The target is a bacterial MbtH domain protein.

Target sequence: MDELVQRLSEGKHPVEVGLRPEKTVTAFKESIDRGYVYIKFTQTRGGTELGVQLDEKACNFQTTNFEQATGTAHIEGDLTLNYVKVRCIADINLPTLTGEGNLEPVTEVTVA

Starting antibody Fv, with heavy (H:) and light (L:) chains each numbered sequentially: VH: QVQLVQSGAEVKKPGASVKVSCKGSGYTFDEHNIHWVRQAPGQRLEWIGEILPDSGETKYNQKFKGRVTLTVDISASTAYMELSSLRSEDTAVYYCARQEHNFGGLIWGQGTLVTVSS VL: DVVMTQSPLSLPVTPGEPASISCRSSQSFDSPAERGYLNWYLQKPGQSPQLLIYGYSYQASGVPDRFSGSGSGTDFTLKISRVEAEDVGVYYCMQSLQYPPTFGQGTKVEIK

Backbone model:
């Protein structure tokens, strides 16, 4: 299995929301509403920014206040990284738009 | 700080082969696919293929299959493209490019001019 | 192969005025994840291409906010809100949704 996928699947890693030109809670909310967010793993050399197709049923915003920029957003979704189907799981603190996340490999037997 | 530095220009005769190198720095080399793309004068950018450095797995544009070989030397953080049986229409600038993970964005090297003339 | 068709192919502009470049795909990008594979590049004179927009609408690192992308389905647009002299060059759209990845013909932007 790809070494980057394996490394990001072991334990929890620091992440931030990938937003440009400005990193704002409003922009993050808009990306969630579109169903596709960018999550950056910040402690890899050269950075690892991933586009994640949100699984809306697995996300949790019950402790999230987008207007006041408080609480935590729980994000889950799917992507393919280096030919490995994976799930990305992240918890994002709204005041900072940073948090922790990891990948989980998904086998074709499990998906099919 | 991510940087790809390619080998210098080449002049070749028809029927020869060329091998272009691409050295990566500023990132973990085996974590990112390396793509090769060429641009002939007045033509579209044309994707040649890609290589996954940690496994050596390759994908090739069907147009070049049988003439192109992509390889890597992880210890040297260097990718190579070898194109054989050169023709005059292979005259182009050849680029290596590092993939931004799963969304296909590319960070390009400076390019290598390959001229094929009799 | 997916055909990417740009218009216009030549775009003379006056500095300070807006510019707009169209890219049409022979394959529809029907989901947010699929549109993540639509990118824009700028090739300045004598340089290699540089990433300008990824995920059809997100600015790459270091790209001024006067550049914006939009679109869905088969139609995508790059806009420059106020063209500057440094913006001259050839703009390419690229799809990497299906193999082989393919590029548009390019749009040459130049100061008139």
């Amino acid at each position: 299995m790809d070494e980057l996928v394996q490394r990001l699947s072991e334990g929890k890693h620091p992440v931030e929301v990938g937003l440009r030109p400005e990193k704002t809670v409003t922009a993050f909310k808009e990306s969630i509403d579109r169903g596709y967010v960018y999550i950056k793993f910040t402690q890899t050399r050269g950075g690892t920014e991933l586009g994640v197709q949100l699984d809306e049923k697995a996300c949790n915003f019950q402790t999230t206040n987008f207007e006041q920029a408080t609480g935590t957003a729980h994000i889950e979704g799917d992507l393919t990284l280096n030919y490995v189907k994976v799930r990305c799981i992240a918890d994002i603190n709204l005041p900072t738009l940073t948090g922790e996340g990891n990948l989980e490999p998904v086998t074709e037997v499990t998906v099919a | 700080q991510v940087q790809l530095v390619q080998s210098g220009a080449e002049v070749k005769k028809p029927g020869a082969s060329v091998k272009v190198s691409c050295k990566g720095s500023g990132y973990t080399f085996d974590e990112h696919n390396i793509h090769w793309v060429r641009q002939a004068p007045g033509q579209r950018l044309e994707w040649i293929g890609e290589i996954l450095p940690d496994s050596g797995e390759t994908k090739y544009n069907q147009k070049f299959k049988g003439r192109v070989t992509l390889t890597v030397d992880i210890s040297a953080s260097t990718a190579y493209m070898e194109l054989s049986s050169l023709r005059s229409e292979d005259t182009a600038v050849y680029y290596c490019a590092r993939q931004e993970h799963n969304f296909g964005g590319l960070i390009w090297g400076q390019g290598t001019l390959v001229t094929v003339s009799s | 192969d997916v055909v990417m068709t740009q218009s216009p192919l030549s775009l003379p502009v006056t500095p300070g005025e807006p510019a707009s470049i169209s890219c049409r795909s022979s394959q529809s990008f029907d989901s947010p994840a699929e549109r993540g594979y639509l990118n824009w590049y700028l090739q300045k004179p004598g340089q290699s291409p540089q990433l300008l927009i990824y995920g059809y609408s997100y600015q790459a690192s270091g790209v001024p906010d006067r550049f914006s992308g939009s679109g869905s389905g088969t139609d995508f647009t790059l806009k420059i809100s106020r063209v500057e002299a440094e913006d001259v060059g050839v703009y390419y759209c690229m799809q990497s949704l299906q193999y082989p990845p393919t590029f548009g013909q390019g749009t040459k932007v130049e100061i008139k």

All structures and changes in binding described here come from computation, not experiment.

## Variant 1

What happens when H:K59M, H:N102K and L:S61W enter the starting design, our first reference? H:Lys59 rests against target Tyr83, H:Asn102 hydrogen-bonds to the backbone of target Gly51 and contacts Leu79, and L:Ser61 grazes target Arg20.

Result: Predicted affinity falls sharply, and no reliable bound arrangement emerges. A long, charged lysine may fit poorly where asparagine meets the target backbone, but any of the mutations could be responsible.

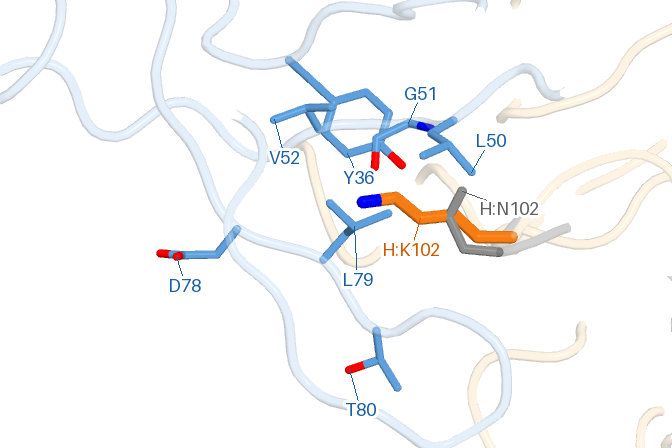
H:N102K overlaid on the reference pose near target Gly51 and Leu79, with the old side chain gray, the new one orange and target residues blue. The close-ups each come from a single predicted structure, whose polar contacts are dashed; the text follows the consensus of the predictions, so the two can differ.

## Variant 2

How does H:E31D fare? In CDR-H1, H:Glu31 contacts target Leu4, forms a salt bridge with Arg7 and makes a backbone hydrogen bond to Asn82.

Result: The mutation is predicted to be strongly deleterious in this reference, and the complex cannot be modelled with confidence. Aspartate keeps the charge with a shorter reach, but the contacts do not explain so large an effect.

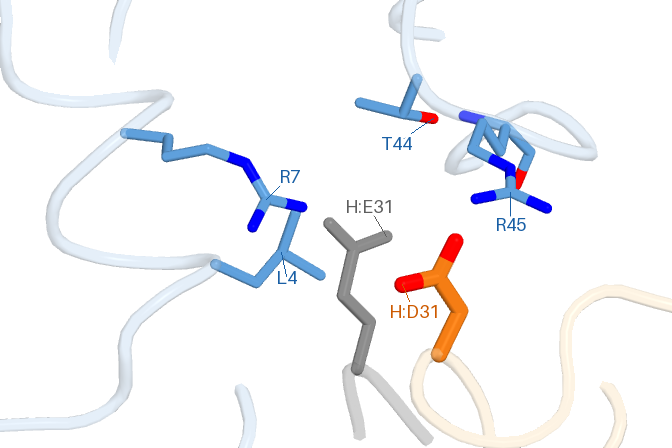
H:E31D beside target Leu4, Arg7, Thr44 and Arg45.

## Variant 3

What if H:E31D comes with H:H101D and H:N102G in CDR-H3? H:Glu31 engages target Leu4, Arg7 and Asn82, H:His101 lies against target Thr48, Leu50 and Leu81, and H:Asn102 meets target Gly51 and Leu79.

Result: The combination is expected to hurt badly, leaving no dependable pose. Placing a carboxylate beside leucines and removing the asparagine amide are both plausible costs, though neither is tested alone.

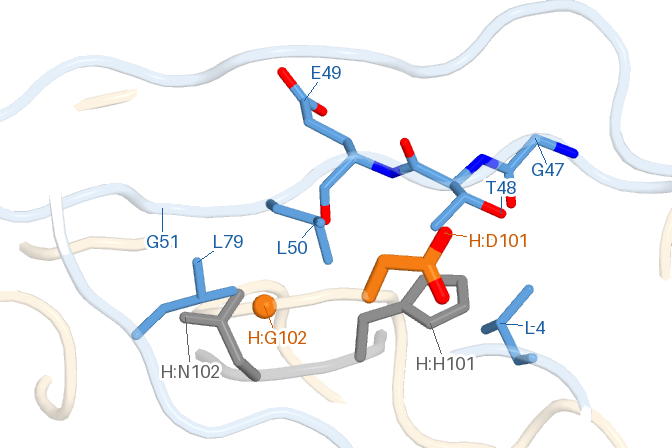
H:H101D and H:N102G overlaid on the reference pose near target Thr48, Leu50, Gly51 and Leu79.

## Variant 4

What does L:A33N do in CDR-L1, where L:Ala33 sits against target Tyr36 and Gln53?

Result: It is predicted to diminish binding greatly, and the antibody's placement becomes uncertain. A spot that suits a methyl group probably has little room for a larger, polar amide.

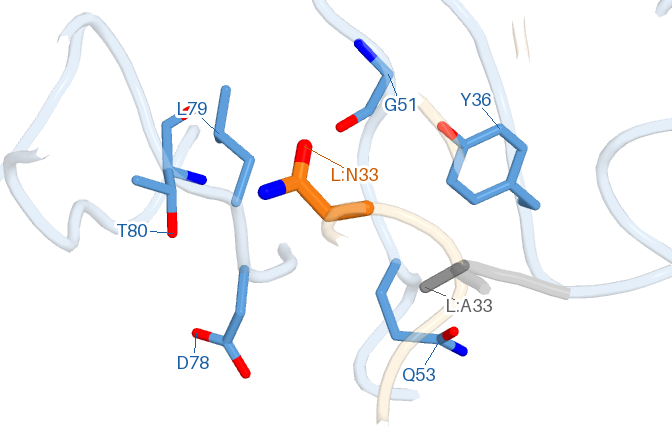
L:A33N with target Tyr36 and Gln53.

## Variant 5

Does L:S61M matter? L:Ser61, in CDR-L2, only brushes target Arg20.

Result: Predicted affinity falls steeply, with no trustworthy model of the complex. Methionine is longer and less polar than serine, but such a faint contact does not account for the loss.

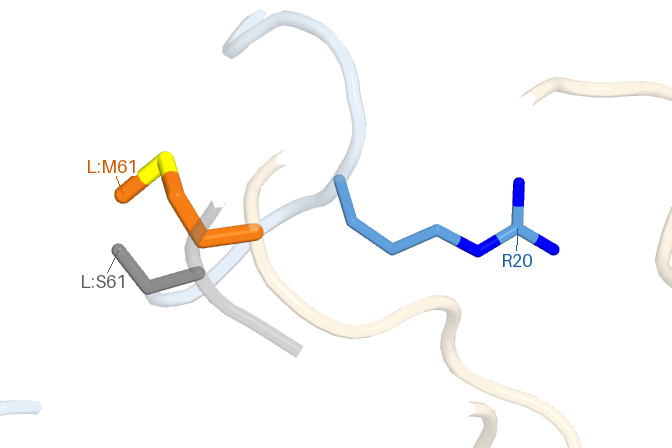
L:S61M near target Arg20.

## Variant 6

What follows from H:H101G, which removes the CDR-H3 ring lying against target Thr48, Leu50 and Leu81?

Result: The mutation is predicted to boost binding, and this variant becomes the reference. H:Gly101 only skims target Glu49, Leu50 and Leu81. Less bulk or greater backbone freedom may let the loop settle more comfortably along the target strand. A side chain can make contacts and still be a liability.

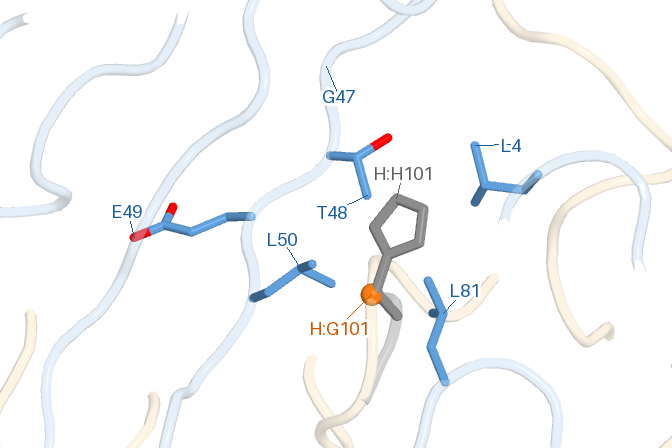
H:H101G beside target Thr48, Glu49, Leu50 and Leu81.

## Variant 7

How do H:D54N, L:G36E and L:S61G act together? H:Asp54 sits near the like charges of target Asp2 and Glu3, touching Glu3 and hydrogen-bonding to its backbone. L:Gly36 grazes target Tyr36 and Tyr38, and L:Ser61 brushes target Arg20.

Result: The set is predicted to be highly deleterious and yields no convincing complex. Neutralizing H:Asp54 should ease repulsion, so suspicion leans toward the light chain, where glutamate might crowd the target tyrosines. The effects cannot be separated, however.

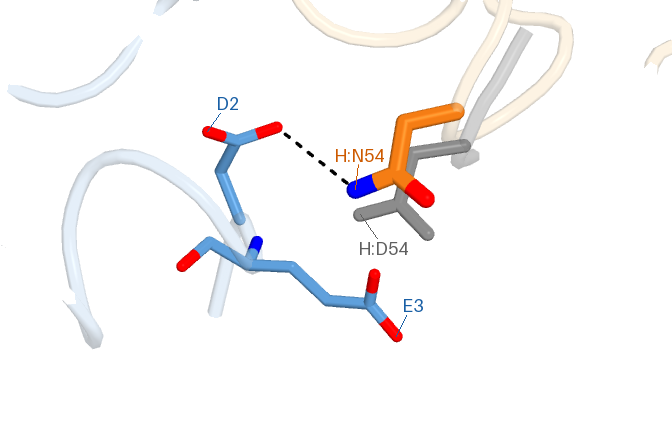
H:D54N with target Asp2 and Glu3.

## Variant 8

What comes of H:H32L, H:L52Q and H:N102R? H:His32 lightly touches target Gly47 and Thr48, and H:Leu52 rests on target Asn82 and Tyr83. H:Asn102 contacts target Leu50 and Leu79 while bonding to the Gly51 backbone.

Result: These mutations are expected to hurt severely, and no binding mode is clear. Arginine may be too large for the asparagine's site, and glutamine may give up useful nonpolar packing.

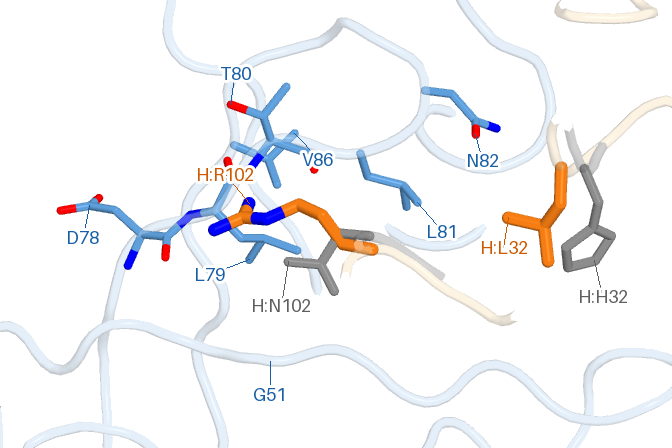
H:N102R and H:H32L overlaid on the reference pose, with target Gly51, Leu79, Leu81 and Asn82.

## Variant 9

How does H:E31D behave with H:Gly101 in place? H:Glu31 still engages target Leu4, Arg7 and Asn82.

Result: This time predicted affinity rises, giving a new reference. H:Asp31 keeps the packing, salt bridge and backbone hydrogen bond. Elsewhere, H:Asn102 loses contact with target Leu50, and L:Pro32 with target Arg34, so the contacts offer no clear reason for the gain. Only H:H101G distinguishes this design from variant 2, suggesting that the fit of CDR-H3 governs whether the shorter acid is useful.

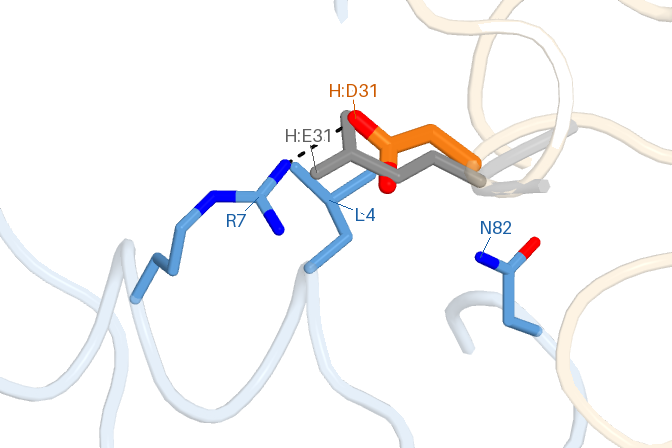
H:E31D among target Leu4, Arg7 and Asn82.

## Variant 10

What is the effect of H:L52F, L:Y54R and L:Y99A? H:Leu52 contacts target Asn82 and Tyr83, and L:Tyr99 grazes that same tyrosine. The framework residue L:Tyr54 hydrogen-bonds to target Arg20 and Glu49 and lies against Tyr38 and Glu49.

Result: The trio is predicted to diminish binding drastically, with no secure docking arrangement. L:Y54R is a plausible cause, since it removes an aromatic ring and puts positive charge near target Arg20, but the others may contribute.

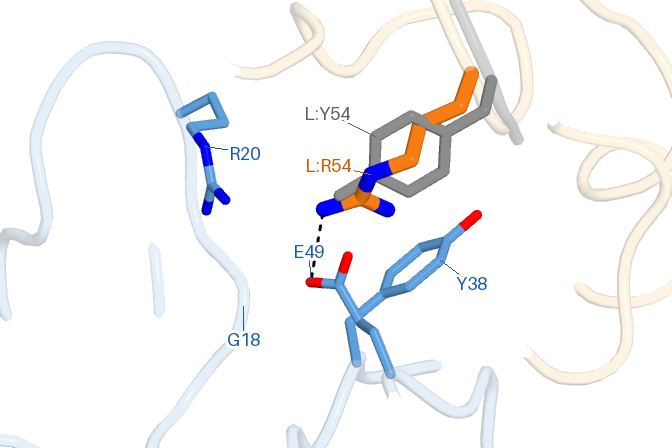
L:Y54R with target Arg20, Tyr38 and Glu49.

## Variant 11

What happens with H:D30T, H:D54S and H:E100D? H:Asp30 lies near target Glu3. H:Asp54 is close to target Asp2 and Glu3 and bonds to the latter's backbone, while H:Glu100 bonds to the backbone of target Glu49.

Result: The combination is predicted to be beneficial and is carried forward as the reference. H:Thr30 just reaches target Glu3, and H:Ser54 hydrogen-bonds to target Asp2. H:Asp100 keeps the backbone bond, although it sits near the negative charge of target Glu49. Reduced repulsion at the target's acidic N-terminus is a likely explanation, but no single mutation can take the credit.

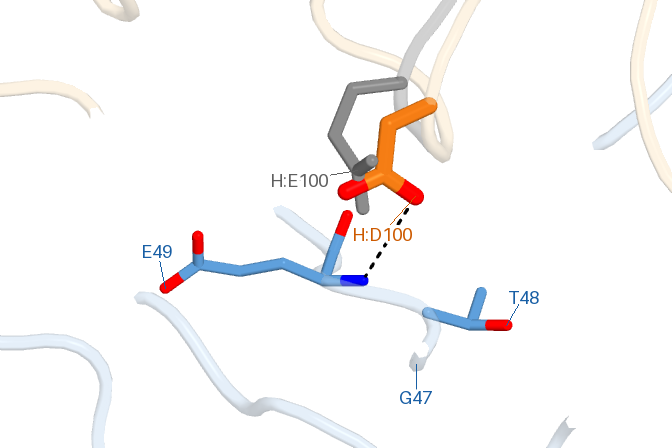
H:E100D beside target Gly47, Thr48 and Glu49.

## Variant 12

How does the reference respond to H:H32Y, H:D100L and H:G101N? H:His32 skims target Gly47 and Thr48, H:Asp100 bonds to the target Glu49 backbone, and H:Gly101 lightly touches target Thr48, Glu49, Leu50 and Leu81.

Result: Predicted affinity falls. H:Tyr32 gains hydrogen bonds to target Thr48 and the Gly47 backbone, and H:Asn102 regains target Leu50. However, H:Leu100 has no stable partner, H:Asn101 only grazes target Tyr38 and Glu49, and packing is lost between L:Ala33 and target Tyr36 and between L:Tyr54 and target Glu49. Disturbing CDR-H3 probably outweighs the new bonds.

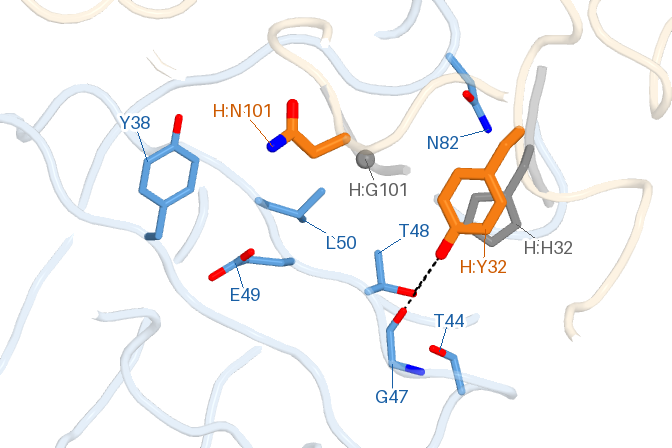
H:H32Y and H:G101N near target Tyr38, Gly47, Thr48 and Glu49.

## Variant 13

What do H:N33R, H:E57K and H:N102G bring? H:Asn33 hydrogen-bonds to target Tyr83, H:Glu57 rests against that same residue, and H:Asn102 engages target Leu79 and the Gly51 backbone.

Result: They are expected to hurt greatly. H:Arg33 and H:Lys57 both contact target Tyr83, while H:Gly102 merely brushes target Glu49, Leu50, Thr80 and Leu81. The hydrogen bonds of both asparagines disappear, as does the backbone bond from H:Tyr27 to target Arg45. Together these losses may explain the drop.

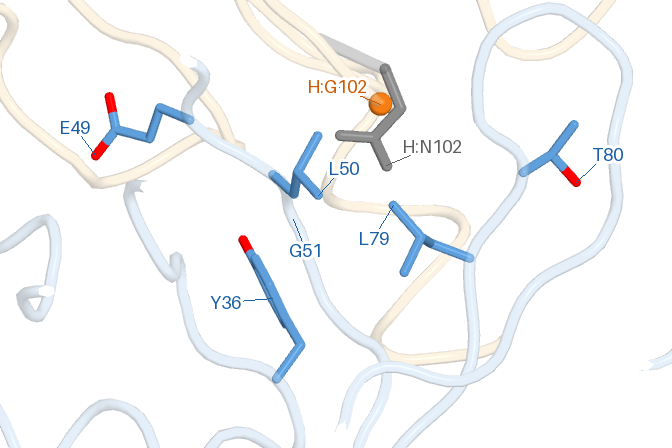
H:N102G with target Leu50, Gly51, Leu79 and Thr80.

## Variant 14

What does L:Y99V change in CDR-L3, where L:Tyr99 makes glancing contact with target Tyr83?

Result: It is predicted to be roughly neutral, and the reference stays. L:Val99 has no lasting contact with the target, suggesting that the ring contributes little.

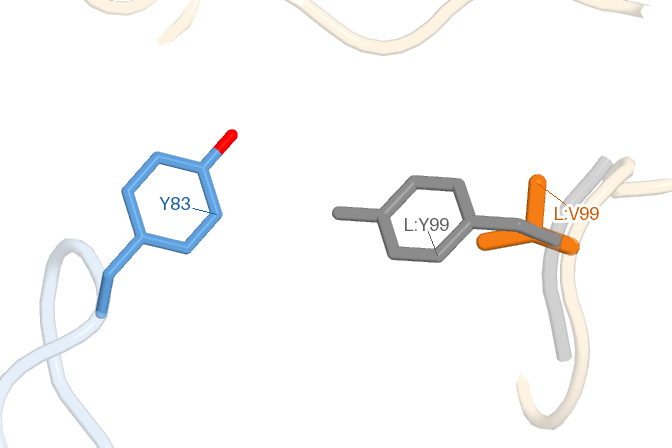
L:Y99V near target Tyr83.

## Variant 15

How does H:Y27W fare in CDR-H1? H:Tyr27 hydrogen-bonds through its backbone to target Arg45.

Result: Predicted affinity is about level, so the mutation is not kept. H:Trp27 retains the bond, as might be expected of one made by the main chain. H:His32 gains packing against target Thr48 without apparent benefit.

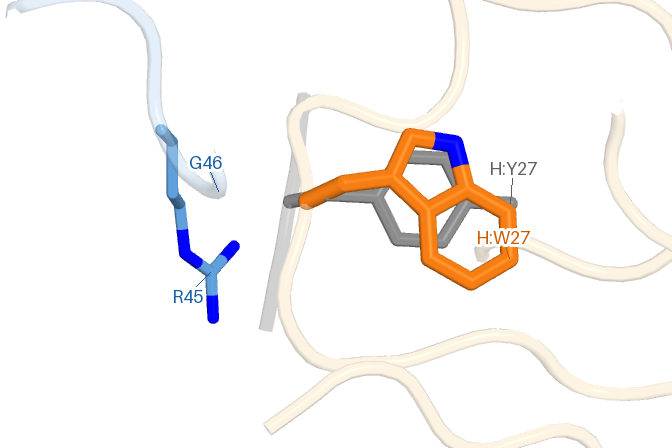
H:Y27W beside target Arg45 and Gly46.

## The final design

Variant 11 is the best overall, with predicted binding far better than that of the start. It carries H:D30T, H:E31D, H:D54S, H:E100D and H:H101G.

Final sequence: VH: QVQLVQSGAEVKKPGASVKVSCKGSGYTFTDHNIHWVRQAPGQRLEWIGEILPSSGETKYNQKFKGRVTLTVDISASTAYMELSSLRSEDTAVYYCARQDGNFGGLIWGQGTLVTVSS VL: DVVMTQSPLSLPVTPGEPASISCRSSQSFDSPAERGYLNWYLQKPGQSPQLLIYGYSYQASGVPDRFSGSGSGTDFTLKISRVEAEDVGVYYCMQSLQYPPTFGQGTKVEIK

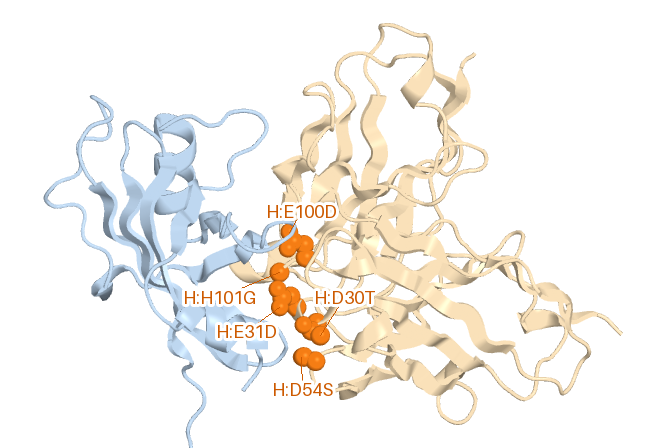
The final complex, with the target pale blue, the antibody pale orange and side chains that differ from the start as orange spheres.

## What this target wants

Along the target strand from Thr48 to Gly51, the predictions favor compact CDR-H3 residues: H:Gly101, flanked by H:Asp100 and H:Asn102, which hydrogen-bond to the target backbone. Near the target's N-terminus they favor an acid at H:31 to pair with Arg7, preferring aspartate once H:Gly101 is present. Small, neutral, polar residues at H:30 and H:54 appear to suit target Asp2 and Glu3, though that evidence comes from combined mutations.

In the confidently modelled final interface, the aromatic H:Phe103, L:Tyr54 and L:Tyr58 gather around target Tyr38, while the small L:Pro32 and L:Ala33 meet target Tyr36. Target Tyr83 takes hydrogen bonds from H:Asn33 and H:Glu50 and packing from H:Leu52, H:Glu57 and H:Lys59. Substitution is tolerated at H:27 (tryptophan) and L:99 (valine).

The predictions disfavor asparagine at L:33 and methionine at L:61. They also argue for keeping H:Asn33, H:Leu52, H:Asn102 and L:Tyr54, since every variant replacing one of them fares far worse, although always alongside other mutations.